# Nanobody substitutions at a helical surface of ZapA

The binder covers a helical surface of the cell division protein ZapA from Parvularculaceae. This surface combines an acidic patch, a strip of aliphatic side chains and a site built around a tyrosine. The binder is a 114-residue nanobody (VHH), numbered sequentially rather than by an antibody scheme. All structures and binding effects are computed by a model, and none is measured.

Target sequence: MGQVTIAINGQNYNVTCDDGQEERLKELANYFDGHVSRLAAQIGNIADSRLMLLAGLTVCDELKEAQLLIRDLEDESGLTSEKGAAEIIKSVTDRVHEIAERLEEPSTTA

Starting binder sequence: QVQLVESGGGLVQAGGSLRLSCAASGSGSNFAIIGWYRQAPGKQRELVAAIVIFGGERYADSVKGRFTLSRDNAKNTVYLQMNSLKPEDTAVYYCNVYQGQFYWGQGTQVTVSS

Predicted structure:
């Protein structure tokens, strides 16, 4: 078990983590602290517990938006369907499509 | 408040390269989502590439292998390296970031001549 000191809104916390996860935890804390700091600057004098709650909800909101974006990219790419995958393969070889107008020749001349 | 300024667009011949920049101000780094979109005349704006915090880089199939995202946290700037450009890549390119809401740049024109 590793232990890491993180700072959130100027307050230090000692957090236990699995060995090898110390840098990951620091990255997460730094990201979270960025939200807390921005909210503190925007809202001003607010209880720390409410500030942390708002930061947490903001991160949840970001998670939802990230999931939507990833789904949109996967759907656009056609990775979610067999037919889409086949069309992507043909699209990738569209520089070969002029050659593939003679589909049997590209496979015989390669 | 986040303000974005794109730069690096211009006219280039097919097969050429351009590097777009998106400089952010009014916030720190580590946006949850940083995206590049493009819109050709008469077409819908389409997502080209994105960085998702802790989730890596994503690319539309039409640009995969040719376009590369990168960041410079010290300059609070995101780059889109566009190689092997095609006339079909001609569009206005927009960057955006998500931080409570989407913030958009004004766009930079990329024109690829044959």
């Amino acid at each position: 078990m590793g232990q890491v000191t993180i700072a959130i809104n100027g307050q230090n916390y000692n957090v236990t983590c699995d060995d090898g996860q110390e840098e990951r935890l620091k990255e997460l804390a730094n990201y979270f602290d960025g939200h807390v700091s921005r909210l503190a600057a925007q809202i001003g004098n607010i209880a720390d517990s409410r500030l942390m709650l708002l930061a947490g909800l903001t991160v949840c909101d970001e998670l939802k938006e990230a999931q939507l974006l990833i789904r949109d990219l996967e759907d656009e790419s056609g990775l979610t369907s067999e037919k889409g995958a086949a069309e992507i393969i043909k699209s990738v070889t569209d520089r070969v499509h002029e050659i593939a107008e003679r589909l049997e020749e590209p496979s015989t001349t390669a | 408040q986040v303000q974005l300024v794109e730069s690096g667009g211009g006219l280039v011949q097919a097969g050429g390269s351009l590097r777009l920049s998106c400089a952010a101000s009014g916030s720190g780094s580590n946006f949850a989502i940083i995206g590049w979109y493009r819109q050709a005349p008469g077409k819908q704006r389409e997502l080209v590439a994105a960085i998702v915090i802790f989730g890596g880089e994503r690319y539309a199939d039409s640009v995969k292998g040719r376009f590369t995202l990168s960041r410079d946290n010290a300059k609070n700037t995101v780059y889109l390296q566009m190689n092997s450009l095609k006339p079909e890549d001609t569009a206005v390119y927009y960057c955006n970031v998500y931080q409570g809401q989407f913030y958009w740049g004004q766009g930079t024109q990329v024109t690829v001549s044959s």

In the starting complex, binder I53 and F54 meet target Y31, and CDR3 faces target D61, E62 and E65. Binder I33, L47, A50, V52 and R58 cover the strip formed by target A66, L69, I70 and L73. Each design is built on and compared with the incumbent, the best design so far. Substitutions always refer to the binder.

## The CDR loops on the helical face

Y98M+F102Y, both in CDR3, has a positive predicted effect and becomes the incumbent. M98 keeps the tyrosine's contacts with target E62 and E65 but gives up its hydrogen bond to target D61. F102 only grazes E65, whereas Y102 rests against it and has a hydroxyl with which to hydrogen-bond. The binder's G100 backbone also gains a hydrogen bond to E62. The new bonds may outweigh the lost one, though neither substitution can be credited alone.

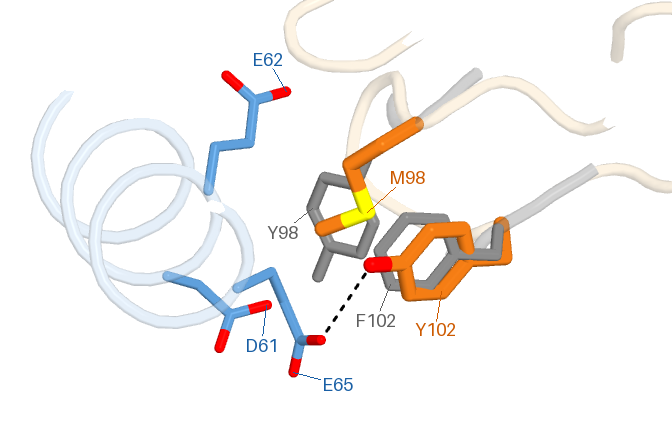
Y98M+F102Y beside target D61, E62 and E65, with old side chains in gray, new ones in orange and target residues in blue. Only one of the repeated predictions is pictured each time, with dashes for its possible hydrogen bonds; the description keeps to bonds found in a majority of the models.

F54V+Y59G, in CDR2, scores far below the incumbent, and the model cannot place the binder reliably. F54 lies against target E27, L28 and Y31, while Y59 only brushes target L73. Valine probably covers too little of the ring's site, and glycine may also loosen the binder.

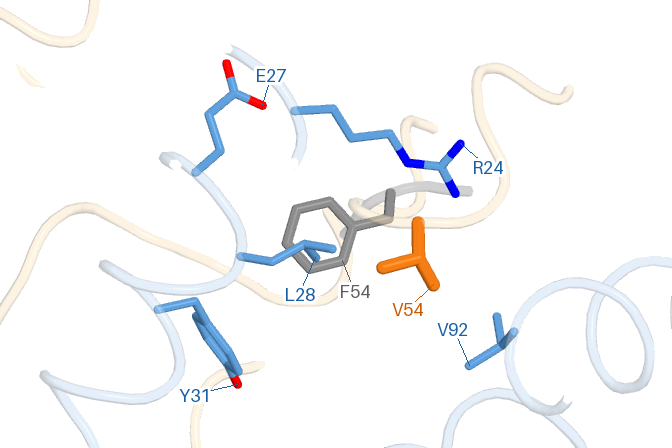
F54V with target R24, E27, L28, Y31 and V92.

For A32G+Y59T the predicted effect is negative. In CDR1, position 32 trades its contact with target E62 for a backbone hydrogen bond to target Y31, and T59 makes no lasting contact. Binder V52 gains target A66, but the G100 backbone bond to E62 disappears. Weaker engagement of E62 may explain the decline.

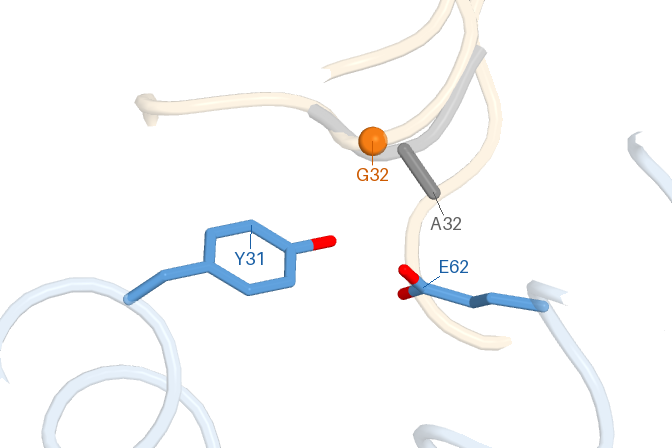
A32G with target Y31 and E62.

I33V+I53R is much less likely to bind, by the model, and has no dependable placement. In CDR1, I33 sits against target E65, A66 and L69; in CDR2, I53 touches target Y31. Shortening one hydrophobic side chain and replacing the other with a charged one could each undo close packing.

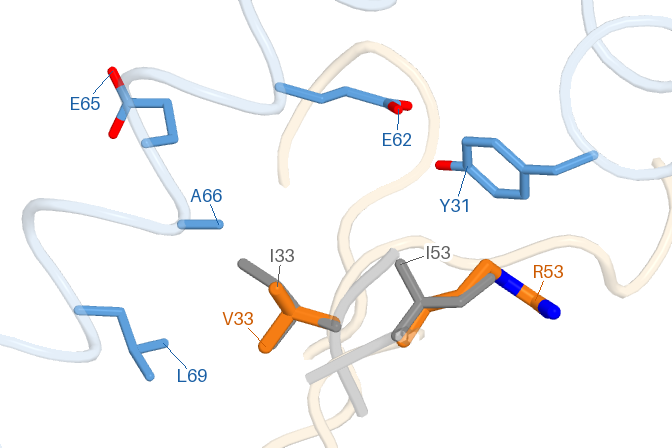
I33V+I53R with target Y31, E62, E65, A66 and L69.

I33V+Y102A also scores far below the incumbent, with an uncertain binding geometry. Valine trims the side chain over target A66 and L69, and alanine removes the ring and hydroxyl that engage target E65. I33V is common to this design and the previous one, which casts suspicion on it without isolating it.

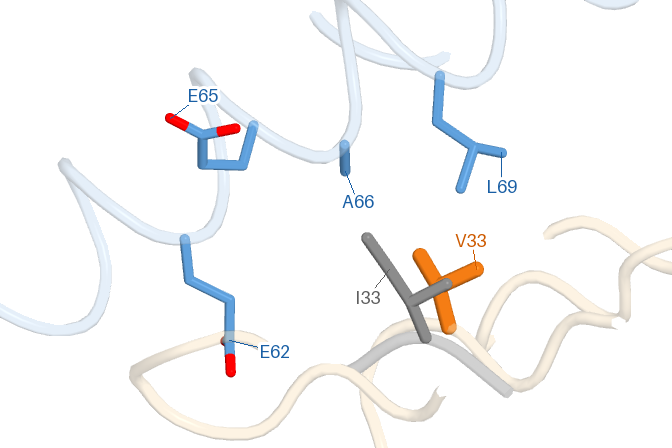
I33V with target E62, E65, A66 and L69.

## CDR2 and its flanking contacts

A50W has a strongly negative predicted effect, and the model finds no convincing complex. The small A50 in CDR2 lies directly against target L69. There is probably too little room here for an indole ring, even though the surroundings are hydrophobic.

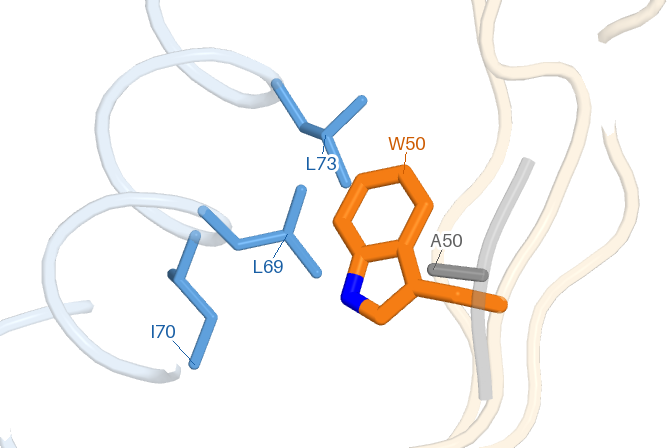
A50W with target L69, I70 and L73.

F54W scores above the incumbent and replaces it. Tryptophan retains the phenylalanine's contacts with target E27, L28 and Y31 and adds a hydrogen bond to E27. The indole appears to suit this mixed site because it offers both a broad nonpolar face and an NH donor. As a single substitution, it takes the credit for the gain.

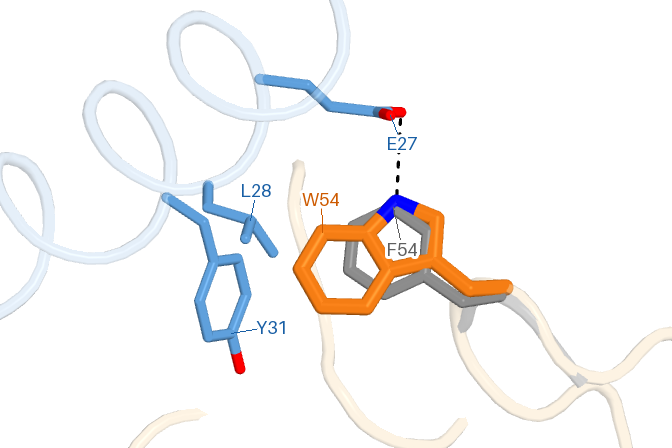
F54W with target E27, L28 and Y31, the old binder laid onto the new pose.

With Y59A+G100E, the binder is far less likely to bind, by the model, and its position becomes uncertain. Y59 has only a glancing contact with target L73, but the G100 backbone hydrogen-bonds to target E62. Glutamate adds bulk and a like charge beside that acid, a plausible cause, although the loss of the tyrosine may contribute.

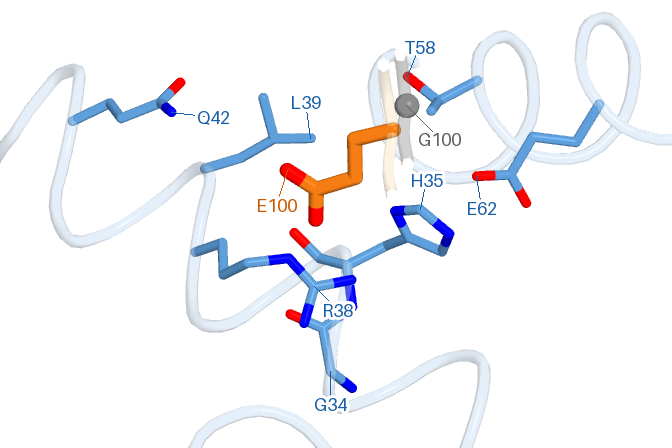
G100E with target G34, H35, R38, L39, Q42, T58 and E62, the variant laid onto the earlier design's pose.

The predicted effect of Q99R+Y102Q, both in CDR3, is strongly negative, and no reliable complex emerges. Q99 lies against target R38, so arginine would bring two positive charges together. Glutamine at 102 can still form hydrogen bonds but lacks the ring that rests on target E65.

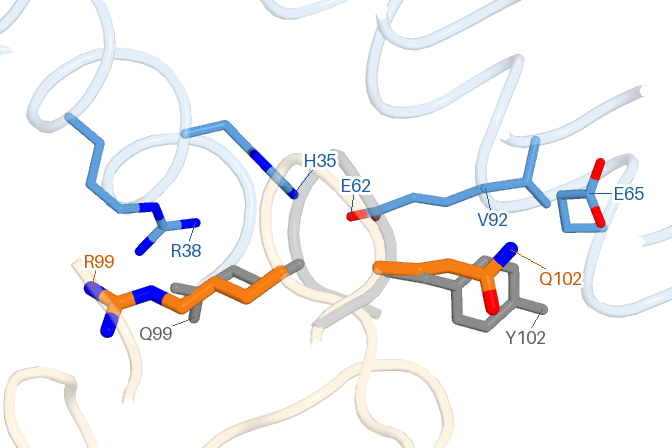
Q99R+Y102Q with target H35, R38, E62, E65 and V92, the variant laid onto the earlier design's pose.

W54R scores far below the incumbent and leaves the binder without a well-defined position. Arginine could in principle pair with target E27, but it cannot reproduce the indole's broad contact with target L28 and Y31. The site seems to depend on aromatic packing more than on complementary charge.

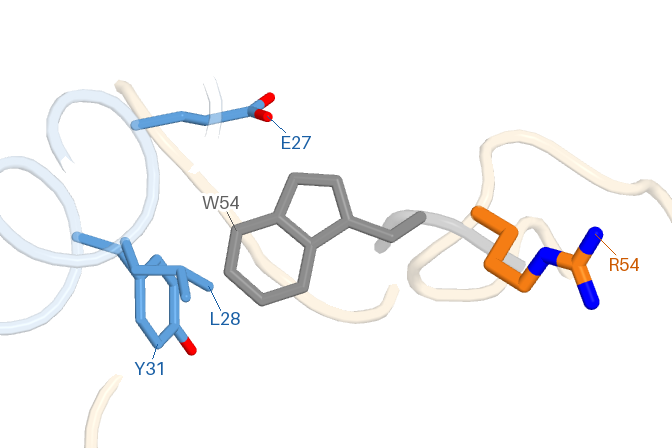
W54R with target E27, L28 and Y31, the variant laid onto the earlier design's pose.

R58Q+Y59F, in CDR2, is much less likely to bind, by the model, which cannot settle on a placement. In the incumbent, R58 lies along target L73 and forms a salt bridge with target E74, which neutral glutamine cannot make. Y59F removes only a hydroxyl from a marginal contact, so R58Q is the likelier cause.

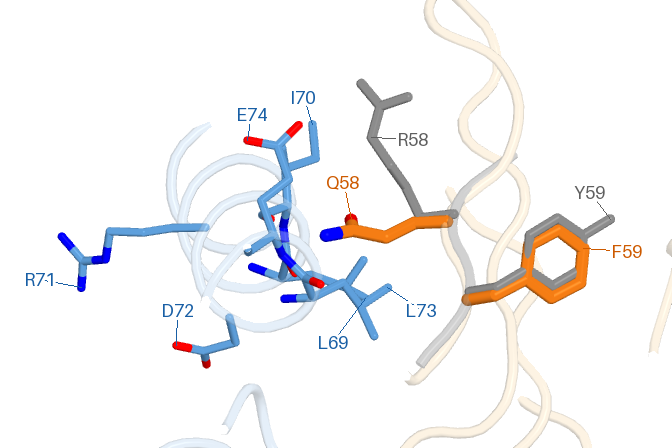
R58Q+Y59F with target L69 through E74, the variant laid onto the earlier design's pose.

W54G+Q99A has a strongly negative predicted effect, with no trustworthy structure for the complex. Glycine removes the entire side chain that covers target E27, L28 and Y31, while alanine shortens the one that reaches target R38. Both ends of this patch presumably lose support.

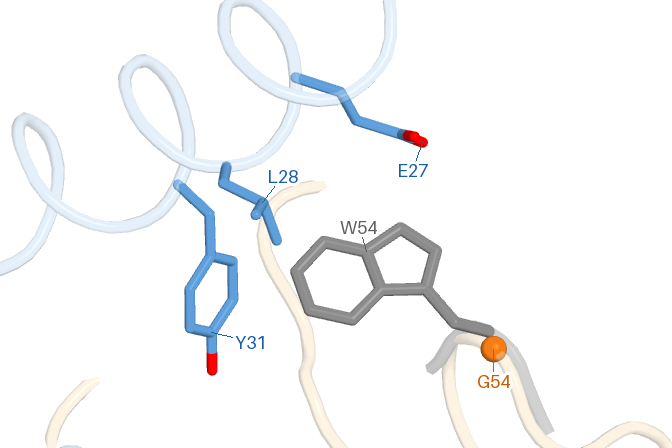
W54G with target E27, L28 and Y31, the variant laid onto the earlier design's pose.

## CDR1, CDR3 and the tyrosine site

I33L scores far below the incumbent, and the model no longer positions the binder with confidence. Leucine matches isoleucine in size and hydrophobicity but branches one carbon farther from the backbone. Together with the valine designs, this suggests that the fit against target E65, A66 and L69 needs both the length and the shape of isoleucine.

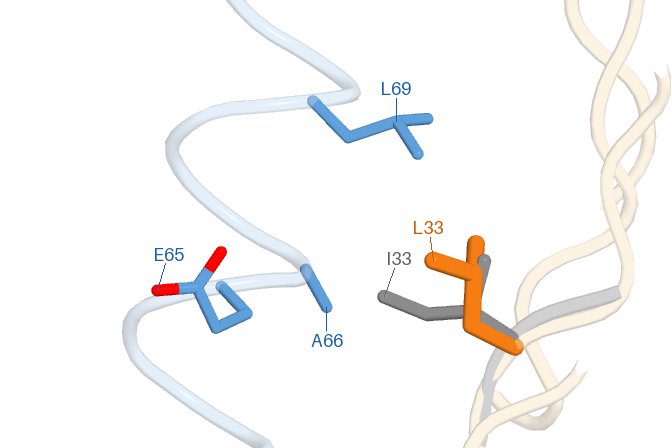
I33L with target E65, A66 and L69, the variant laid onto the earlier design's pose.

For W54A+Q99R the predicted effect is strongly negative and the binding geometry is unresolved. Alanine can neither hydrogen-bond to target E27 nor cover target L28 and Y31, and arginine again faces target R38. Either change could be responsible.

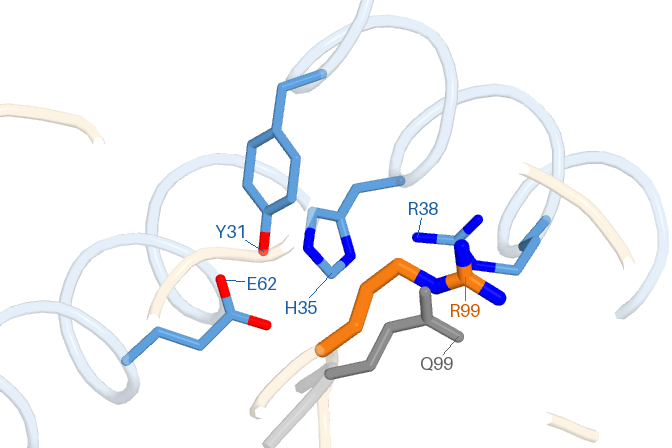
Q99R with target Y31, H35, R38 and E62.

A50V+G100L is far less likely to bind, by the model, and yields no credible complex. Both substitutions enlarge small residues that approach the target closely, A50 at target L69 and G100 at target E62. Crowding is a reasonable explanation, consistent with the earlier tryptophan and glutamate at these positions.

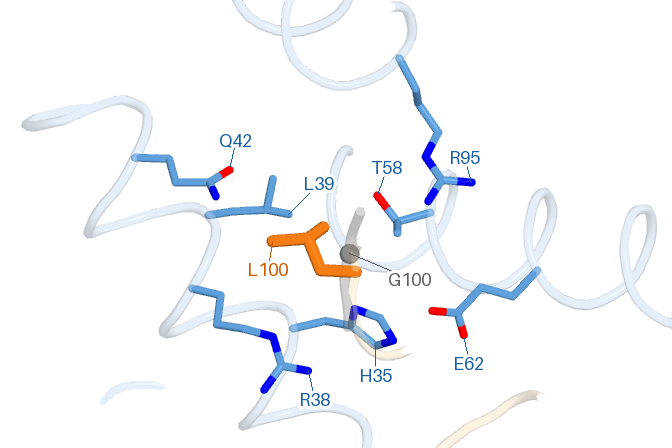
G100L with target H35, R38, L39, Q42, T58, E62 and R95.

M98Y+Y102R scores far below the incumbent, although its contacts remain defined. Y98 regains the hydrogen bond to target D61 while still touching E62 and E65. R102 replaces ring contact with a salt bridge to target E65, and binder Q99 gains a hydrogen bond to target R38. However, binder I33 loses target L69, and binder V52 loses target I70. The added polar bonds apparently fail to compensate for poorer coverage of the hydrophobic strip.

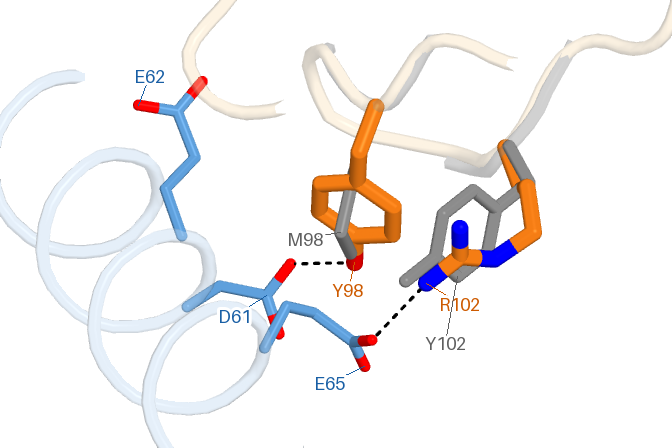
M98Y+Y102R with target D61, E62 and E65, the old binder laid onto the new pose.

N30K+G100A has a strongly negative predicted effect, and the binder's placement is unreliable. Binder N30, in CDR1, touches target Y31, and lysine adds positive charge on a helix that also carries target R38. Even a methyl group at 100 may disturb the backbone bond to target E62. The two effects cannot be separated.

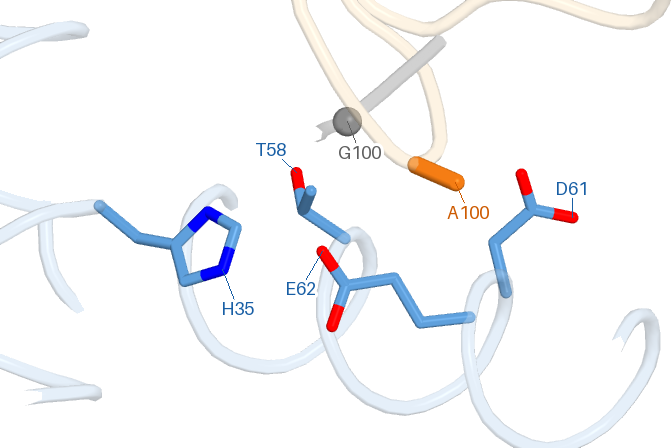
G100A with target H35, T58, D61 and E62.

W54G+Q99R is much less likely to bind, by the model, again without a settled geometry. It removes the indole from target E27, L28 and Y31 and puts a like charge beside target R38. The result matches the other designs carrying either substitution and does not distinguish between them.

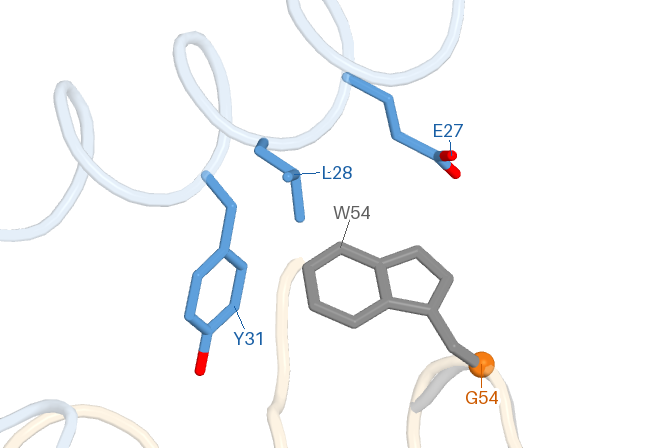
W54G with target E27, L28 and Y31, the variant laid onto the earlier design's pose.

G28L+N30Q, in CDR1, scores above the incumbent and takes its place. Position 28 makes no persistent target contact as either glycine or leucine. At binder position 30, the contact with target Y31 gives way to a hydrogen bond to target R38, perhaps through glutamine's longer reach. The binder also shifts on the target, and L28 could act through loop shape, so the new bond may not be the whole explanation.

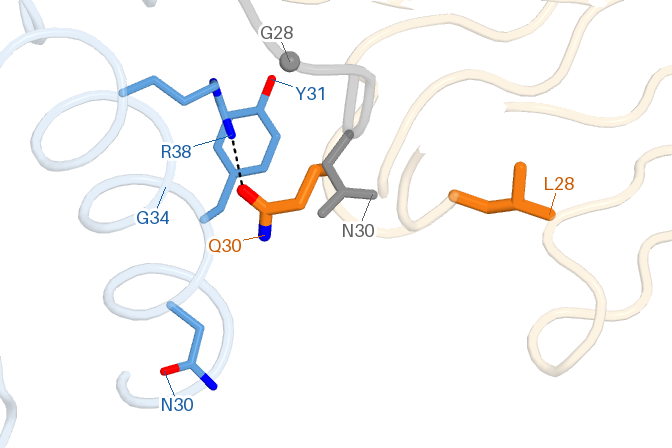
G28L+N30Q with target N30, Y31, G34 and R38.

## What the ZapA surface favors

The best design overall carries G28L+N30Q+F54W+Y98M+F102Y. It scores far above the starting binder, and its interface is predicted with confidence.

Final binder sequence: QVQLVESGGGLVQAGGSLRLSCAASGSLSQFAIIGWYRQAPGKQRELVAAIVIWGGERYADSVKGRFTLSRDNAKNTVYLQMNSLKPEDTAVYYCNVMQGQYYWGQGTQVTVSS

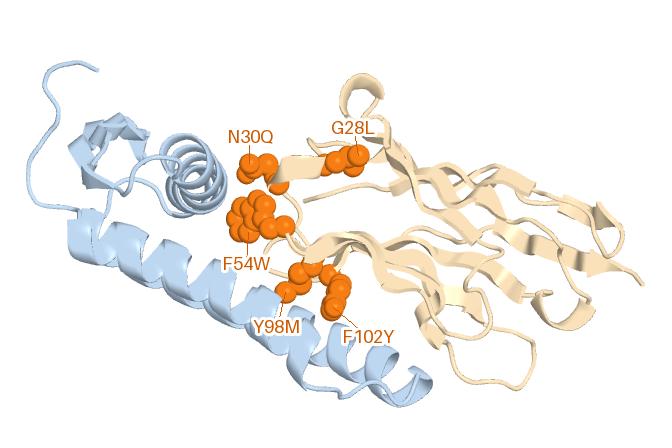
The whole final complex, with the target pale blue, the binder pale orange and side chains that differ from the start shown as orange spheres.

The predictions favor a large aromatic residue at binder position 54, preferably tryptophan, which covers target L28 and Y31 and hydrogen-bonds to E27. Along the target's aliphatic strip they favor a close fit, with isoleucine at binder position 33 and a small residue, alanine, at 50. Binder L47, V52 and R58 complete this cover, and I53 lies against target Y31.

At the acidic patch, the favored binder combination is M98, G100 and Y102, with the glycine backbone bonding to target E62 and the tyrosine to target E65. Near target R38, the neutral amides of binder Q30 and Q99 are preferred. The evidence for these positions comes from paired substitutions and is less direct.

The predictions argue against losing the ring at binder position 54, reshaping I33 or enlarging A50. More tentatively, they disfavor any side chain at 100, positive charge near target R38, and extra polar bonds gained at the expense of contact with target L69 and I70.